# Editing a minibinder against a VRR-NUC domain

The target was a VRR-NUC domain-containing protein from Aegicerativicinus sediminis, possibly a single domain of it. The site spanned a stretch of β-strands, the adjoining loops and one face of a helix.

Target sequence: MTEAQYQKKLIDRHEKEGWTVIKLIMCNKAGLPDLICMKPDEVKFIEVKGPKGRLSEVQKYRIEELKEAGFDVEVMRPC

Starting binder, 66 residues: DEEAAALEFLRKFAAGTARFLESGEISKDRFRSLISKAIKLLSNMGIPIPEEIQDVIAEAIAKIDQ

Predicted complex (target, then binder):
């Protein structure tokens, strides 16, 4: 399963569970996560990776900044 | 460009949270808290918030106060 295929499955699953899912297209260049998932009582970012994908140094840095700003961040991969 | 990417995030995030505010699904206080987190992120990245985005946020809050 490619990263793009996994991302689509994650979007579909989260929408089925009641999340509003926002895809961040240009934000990948800044190391920001791929997805924002929103419910009235919960907001989280998801960085989507393929089975062997690794976080870049910029992505690691942005994830820390997101957590410092008060956001929840998940890194998700198949399996 | 990091600035363009961060502004895309802010615009989309603000639109999504504003939708929750307008539908009554979140309170004004929660809206302000979420927006403050997004602004804090951009500040941590060293990116100034354009005045037009600040105006959009203020207009969303003002609309609910009416």

All structures were computed, and every verdict on binding came from prediction rather than measurement. Each candidate was made from the best design so far, called the template, and compared with it. Edited residues belong to the binder, and the partners they contact belong to the target.

## Candidate 1: E2D

E2D shortened Glu2, which lay against the target's Ala30 and formed a salt bridge with Arg62. The predicted effect was neutral, and the template stayed. Asp2 kept both contacts, suggesting that either acid could reach the arginine.

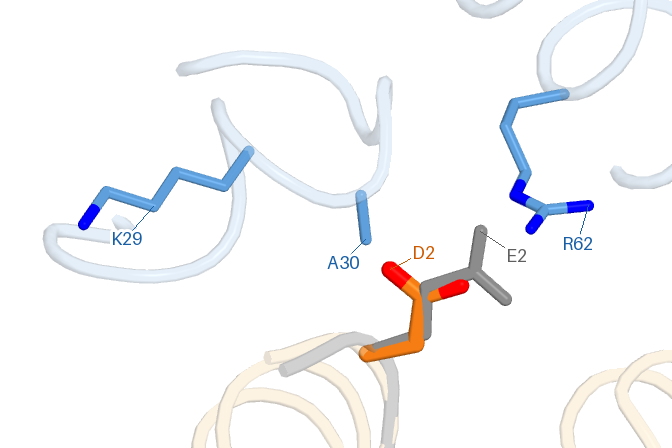
E2D beside target Lys29, Ala30 and Arg62, with the old side chain gray, the new one orange and target residues blue. These views use one predicted model apiece and draw its polar contacts as dashes; a bond that most other predictions lack is treated as absent in the text.

## Candidate 2: F13V

F13V replaced a first-helix ring that rested on the target's Ile36, Met38 and Phe71. The edit was predicted to weaken binding and was dropped. The complex could not be modelled with confidence. Valine, though hydrophobic, was probably too short to fill this nonpolar patch.

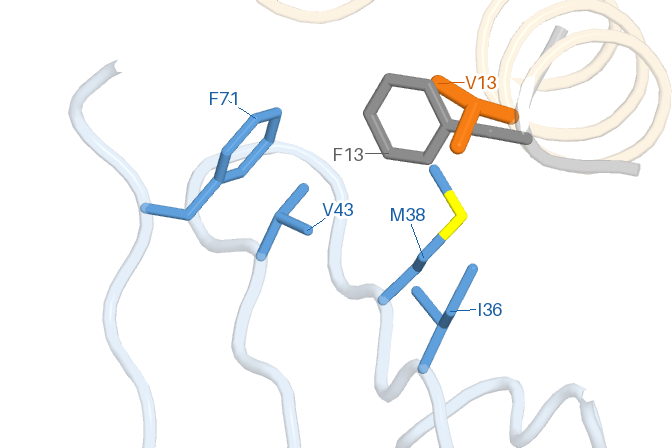
F13V with target Ile36, Met38, Val43 and Phe71.

## Candidate 3: F13N, F20H

F13N altered the same ring, while F20H replaced one lying across the target's Met38, Lys39 and Pro40. The calculation strongly disfavored the pair, which was discarded. No reliable placement emerged. More polar side chains plausibly suited these hydrophobic contacts poorly, though their separate costs were unknown.

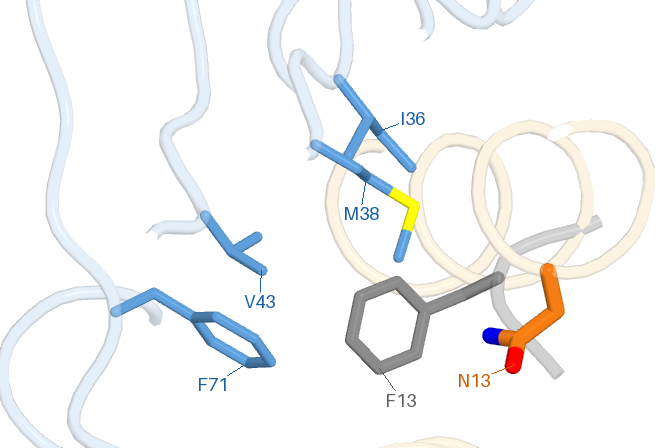
F13N, laid onto the earlier design's pose, with target Ile36, Met38, Val43 and Phe71.

## Candidate 4: T17I, F20W, I26M, N44L

These edits changed Thr17, on the target's Met38; Phe20, on Met38 through Pro40; Ile26, on Pro40; and Asn44, which grazed Glu65. The candidate was expected to be a much weaker binder and was set aside. Its binding geometry was uncertain. Three enlarged or reshaped neighbors may have crowded one another, but no single edit could be blamed.

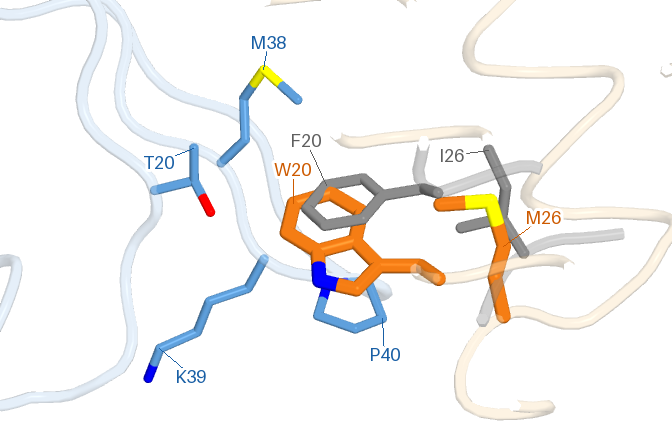
F20W and I26M with target Thr20, Met38, Lys39 and Pro40.

## Candidate 5: E8Q, A38L

E8Q removed the charge from Glu8, which lay along the target's Ile25 and Met26 and hydrogen-bonded to their backbone. A38L enlarged an alanine at the fringe of Phe71. The predicted effect was negative, so neither was kept. The model gave no dependable arrangement. An amide accepts backbone hydrogen bonds less strongly than a carboxylate, but the leucine's bulk could also have been responsible.

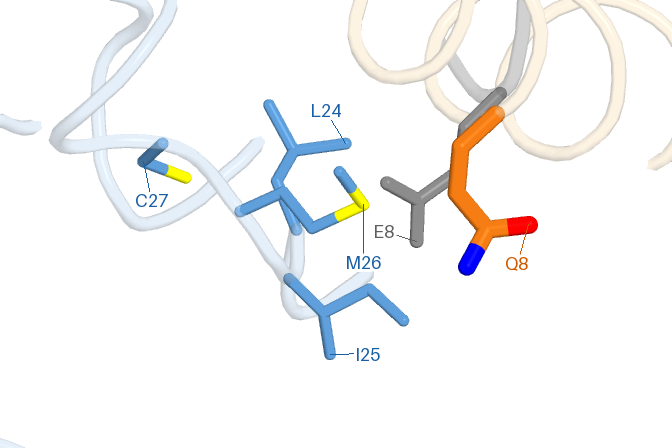
E8Q with target Leu24, Ile25, Met26 and Cys27.

## Candidate 6: L7V

L7V trimmed Leu7, which had no persistent partner on the target. Predicted binding was essentially unchanged, as was the template. Val7 also stayed clear of the interface, which probably explained the tolerance.

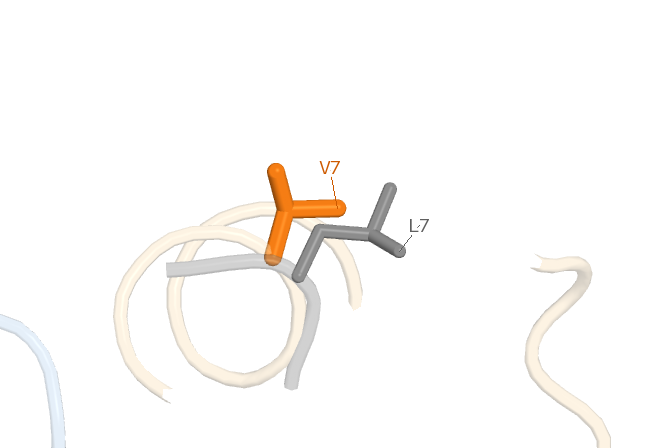
L7V, with no target residue close enough to be drawn.

## Candidate 7: K12L

K12L replaced a lysine that leaned on the target's Ile22 and hydrogen-bonded to the backbone of Lys23. The calculation was indifferent, and the lysine stayed. Leu12 kept the Ile22 contact but lost the hydrogen bond, and binder Arg30 lost its bond to Pro40. Nonpolar contact may have been the useful part of Lys12's role.

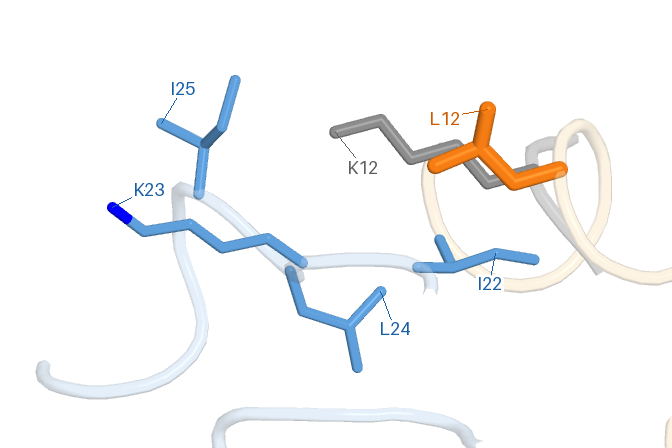
K12L with target Ile22, Lys23, Leu24 and Ile25.

## Candidate 8: E8L, E25M, L34A, K40F

E8L removed the carboxylate that bound the target's backbone. E25M, L34A and K40F changed residues resting on Pro40, Val43 and Ala69, respectively; Lys40 also bonded to the backbone of Glu68. The set was predicted to weaken binding greatly and was rejected. No trustworthy complex was obtained. Losing two hydrogen-bonding side chains and shrinking a hydrophobic one could all have contributed.

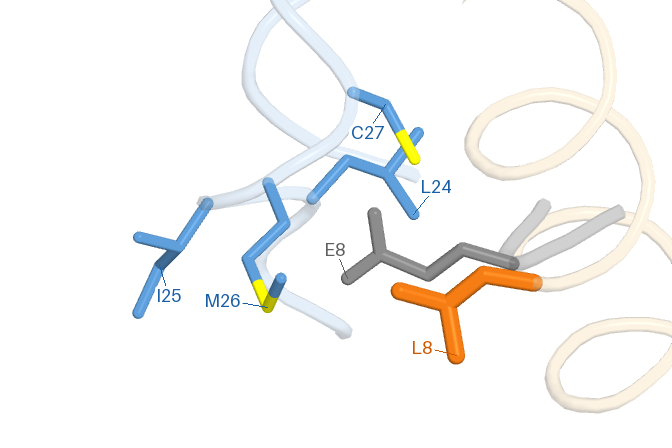
E8L with target Leu24, Ile25, Met26 and Cys27.

## Candidate 9: I26M

I26M changed a binder loop residue that sat on the target's Pro40. The calculation favored it, and it became the template. The methionine still met Pro40, while binder Ala4 gained contact with target Met26 and binder Lys40 lost its packing against Ala69. A flexible, unbranched chain may have settled better on the proline, although the contacts gave no clear explanation.

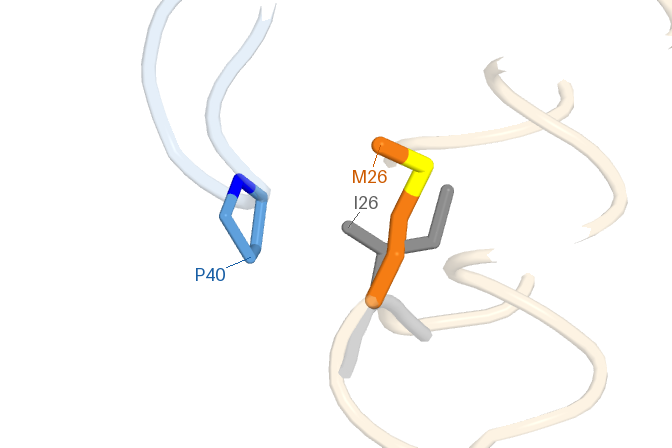
I26M with target Pro40.

## Candidate 10: K12E, T17I, D29R, R30S

K12E and T17I changed residues on the target's Ile22 and Met38, and D29R one outside the interface. R30S shortened an arginine that now bonded to the backbone of Pro40 and Asp41. A weaker binder was expected, so the template stood.

Glu12 touched Ile22 and Leu24 but lost the Lys23 bond, Ile17 stayed on Met38, and Ser30 bonded only to Asp41. Binder Phe9 and Phe13 lost contact with Leu24 and Ile36, respectively. The interface seemed to have loosened, with no one edit clearly responsible.

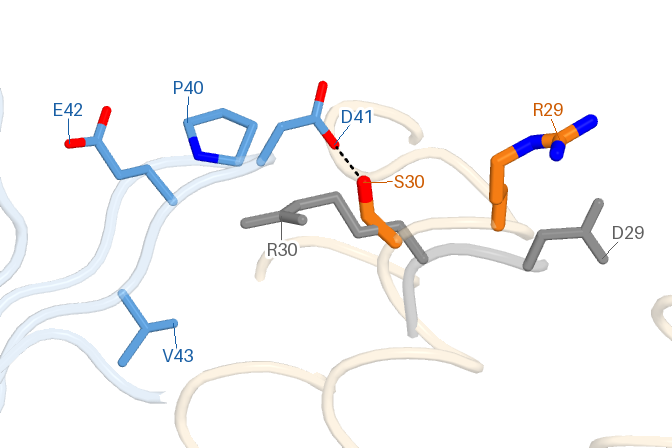
R30S and D29R with target Pro40, Asp41, Glu42 and Val43.

## Candidate 11: G16Q, L41F

G16Q added a side chain where glycine had only brushed the target's Met38. L41F enlarged a second-helix leucine resting on Glu65 and Leu66. The pair was predicted to strengthen binding and was carried forward.

Gln16 spread over Thr20, Ile22 and Met38, while Phe41 added Leu32 and Arg62 to the leucine's partners. Binder Phe13 gained Val43, and Thr17 drew back from Met38. Both edits apparently filled unused space, but their shares were not separated.

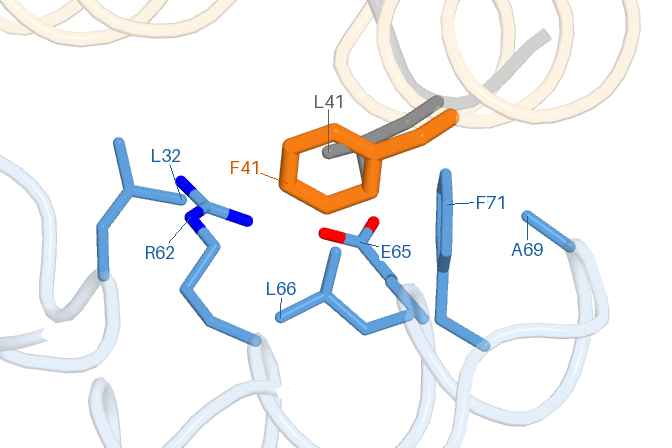
L41F with target Leu32, Arg62, Glu65, Leu66, Ala69 and Phe71.

## Candidate 12: F20W, R30S

F20W enlarged the ring over the target's Met38, Lys39 and Pro40, and R30S shortened the arginine holding the Pro40–Asp41 backbone. The predicted effect was negative, and both were dropped.

Trp20 additionally reached Thr20, but Ser30 made no hydrogen bonds to the target. Binder Phe13 lost Ile36 and Gln16 lost Ile22. Serine's short reach or displacement by the larger ring could have accounted for the result.

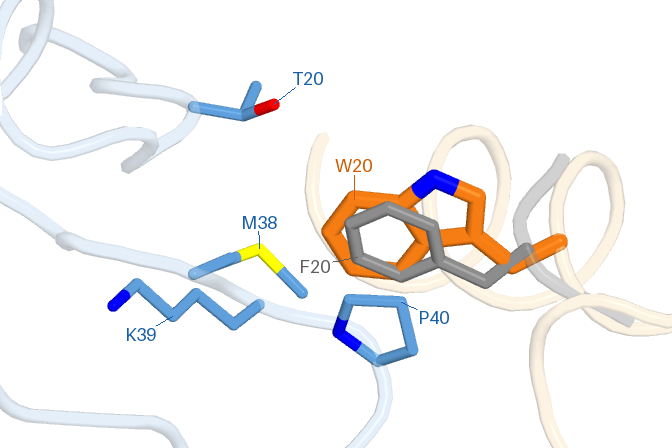
F20W with target Thr20, Met38, Lys39 and Pro40.

## Candidate 13: A6L, F20L, E25M, K40R

A6L enlarged a residue just reaching the target's Leu32, and F20L removed the ring over Met38 through Pro40. E25M and K40R changed residues on Pro40 and Ala69. This combination was heavily disfavored by the calculation and went no further.

Leu6 gained Ala30 and Leu32, Met25 kept Pro40, and Arg40 bonded to the backbone of Ala69. However, Leu20 only skimmed Met38 and Lys39, and binder Glu8 lost its bond to Ile25. The new contacts apparently could not offset these losses.

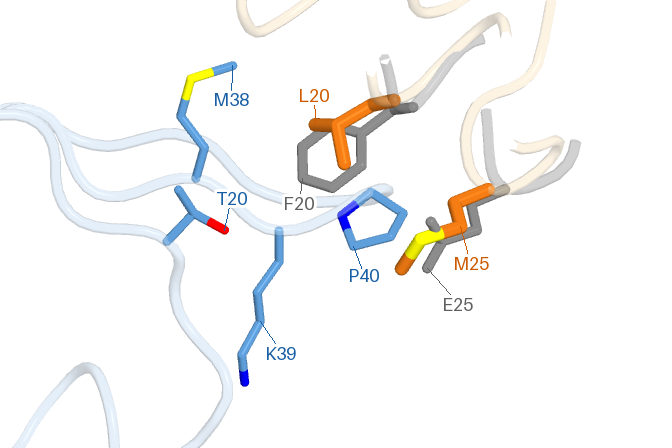
F20L and E25M with target Thr20, Met38, Lys39 and Pro40.

## Candidate 14: E2F, E8D, F41A, M45I

E2F removed the acid paired with the target's Arg62, and E8D shortened the one bound to Ile25 and Met26. F41A removed the ring between Leu32 and the target helix, and M45I changed a residue on Arg62. Binding was predicted to weaken, leaving the template in place.

Ile45 kept its contact, but Phe2 had no salt bridge, Asp8 had no lasting partner, and Ala41 made only glancing contacts. Any of these losses could have mattered.

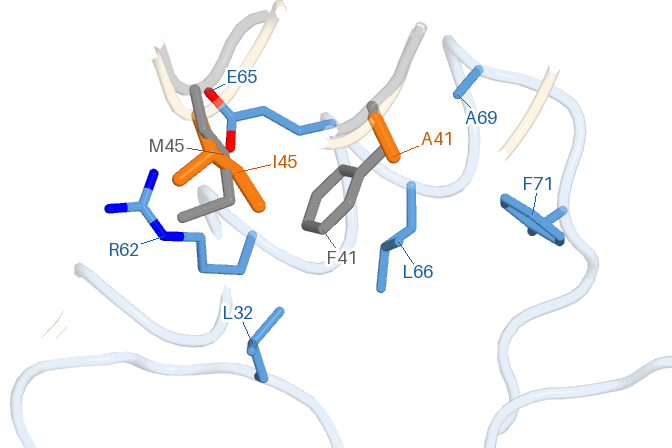
F41A and M45I with target Leu32, Arg62, Glu65, Leu66, Ala69 and Phe71.

## Candidate 15: N44L

N44L replaced the asparagine at the edge of the target's Glu65. The predicted effect was negligible, and the edit was not adopted. Leu44 nevertheless lay against Glu65, Glu68 and Ala69. Covering this largely charged surface perhaps offered a hydrocarbon little reward.

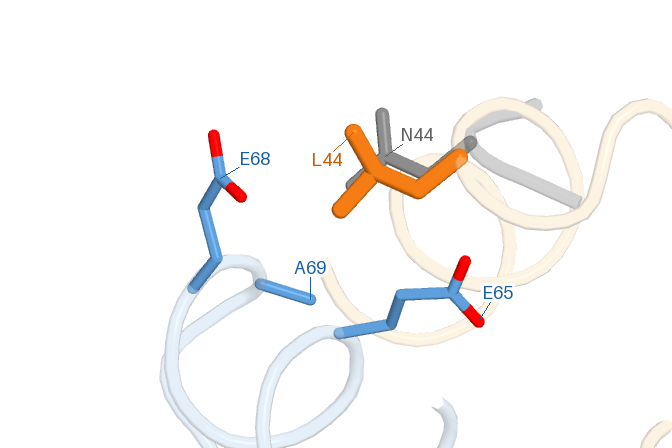
N44L with target Glu65, Glu68 and Ala69.

## Candidate 16: F9D

F9D put an acid in place of a ring nestled among the target's Leu24, Ile36 and Phe45. The calculation disfavored it, so Phe9 remained. Asp9 left Ile36 and Phe45 and bonded to the backbone of Ile25 and Met26. Binder Glu8 lost its Ile25 bond, and Glu2 its salt bridge. The acid seemed to compete with Glu8 while leaving hydrophobic surface uncovered.

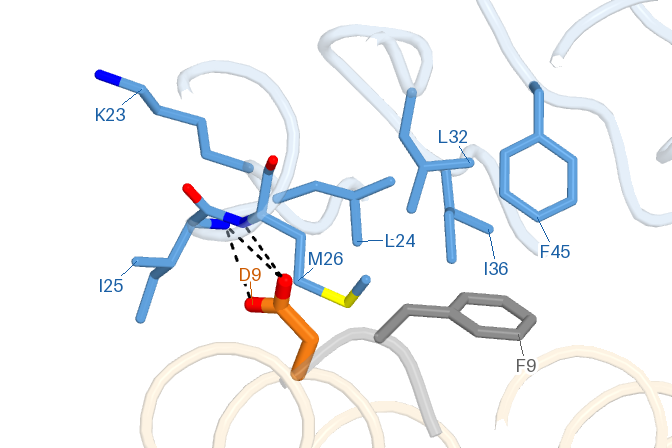
F9D with target Lys23, Leu24, Ile25, Met26, Leu32, Ile36 and Phe45.

## Candidate 17: E2D

E2D was tried on the current template, where Glu2 still met the target's Ala30 and Arg62. Predicted binding held level, and the template was retained. Asp2 again preserved the packing and salt bridge, so chain length appeared unimportant between these two acids.

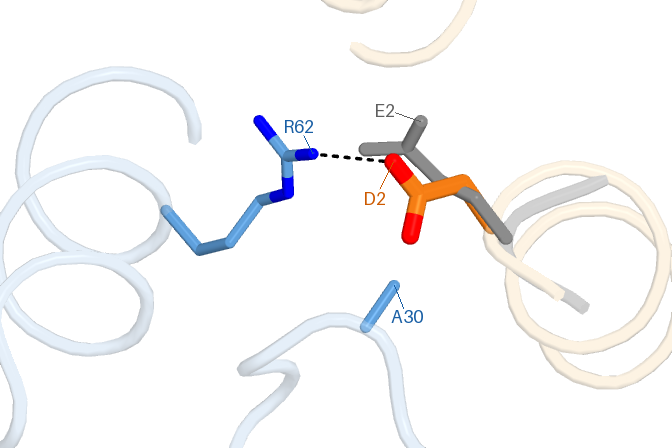
E2D with target Ala30 and Arg62.

## Candidate 18: D1S, E2D, F31G, N44L

E2D and N44L, at the target's Arg62 and Glu65, were joined by D1S, at a terminus grazing Lys29, and F31G, away from the target. The predicted effect was positive, and all four entered the template.

Ser1 brushed Asn28, Asp2 kept the salt bridge, Leu44 covered Glu65, Glu68 and Ala69, and binder Met45 gained Leu32. Gly31 remained outside the interface. Since E2D and N44L had each been neutral alone, the gain presumably involved the other two edits or the combination; the contacts did not settle which.

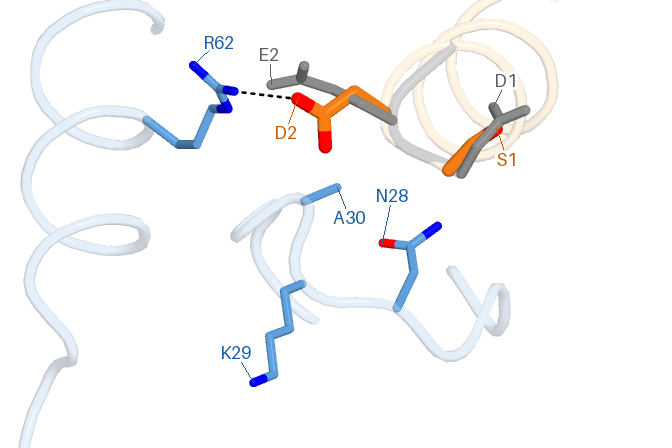
E2D and D1S with target Asn28, Lys29, Ala30 and Arg62.

## Candidate 19: T17I

T17I replaced a threonine that now only skirted the target's Met38. The candidate was expected to be a much stronger binder and became the template. Ile17 touched Met38 just as lightly, so contacts did not explain the gain. Exchanging a hydroxyl for hydrocarbon may have steadied the binder beside Phe13 and Phe20. The same edit had appeared in disfavored candidates 4 and 10, where companion edits or a different template may have masked its value.

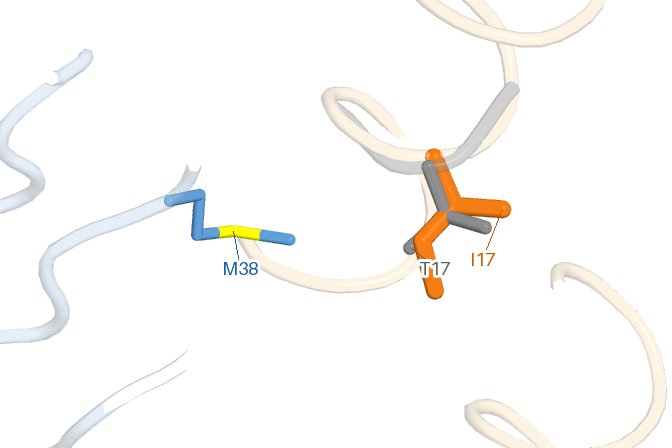
T17I with target Met38.

## What the target wants from a binder

Candidate 19 was the best design overall, with a confidently modelled interface and far stronger predicted binding than the start. It carried D1S, E2D, G16Q, T17I, I26M, F31G, L41F and N44L.

Final sequence: SDEAAALEFLRKFAAQIARFLESGEMSKDRGRSLISKAIKFLSLMGIPIPEEIQDVIAEAIAKIDQ

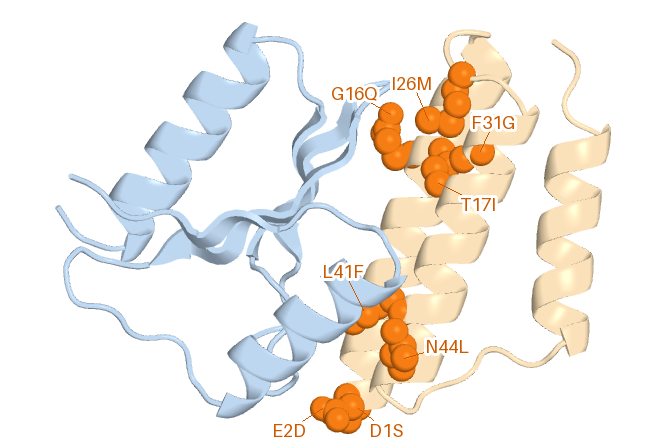
The whole final complex, with the target pale blue, the binder pale orange and side chains that differ from the start as orange spheres.

The predictions favored large hydrophobic side chains at binder positions 9 and 13, where phenylalanines covered the target's Leu32, Ile36, Met38, Val43, Phe45 and Phe71. Single edits also supported isoleucine at position 17 and methionine at 26, near the target's Met38 and Pro40. Binder Gln16 and Phe41 were favored as a pair, extending coverage of the strands and helix.

Evidence from combined edits suggested keeping binder Phe20, along with Glu8 and Arg30, whose long polar side chains reached the target's backbone. Position 2 accepted either acid opposite target Arg62, and positions 7, 12 and 44 tolerated the nonpolar replacements tried alone.

The calculations argued against small or charged replacements for the central rings and, less directly, against shortening the backbone-binding side chains. Extra contacts alone did not ensure stronger predicted binding.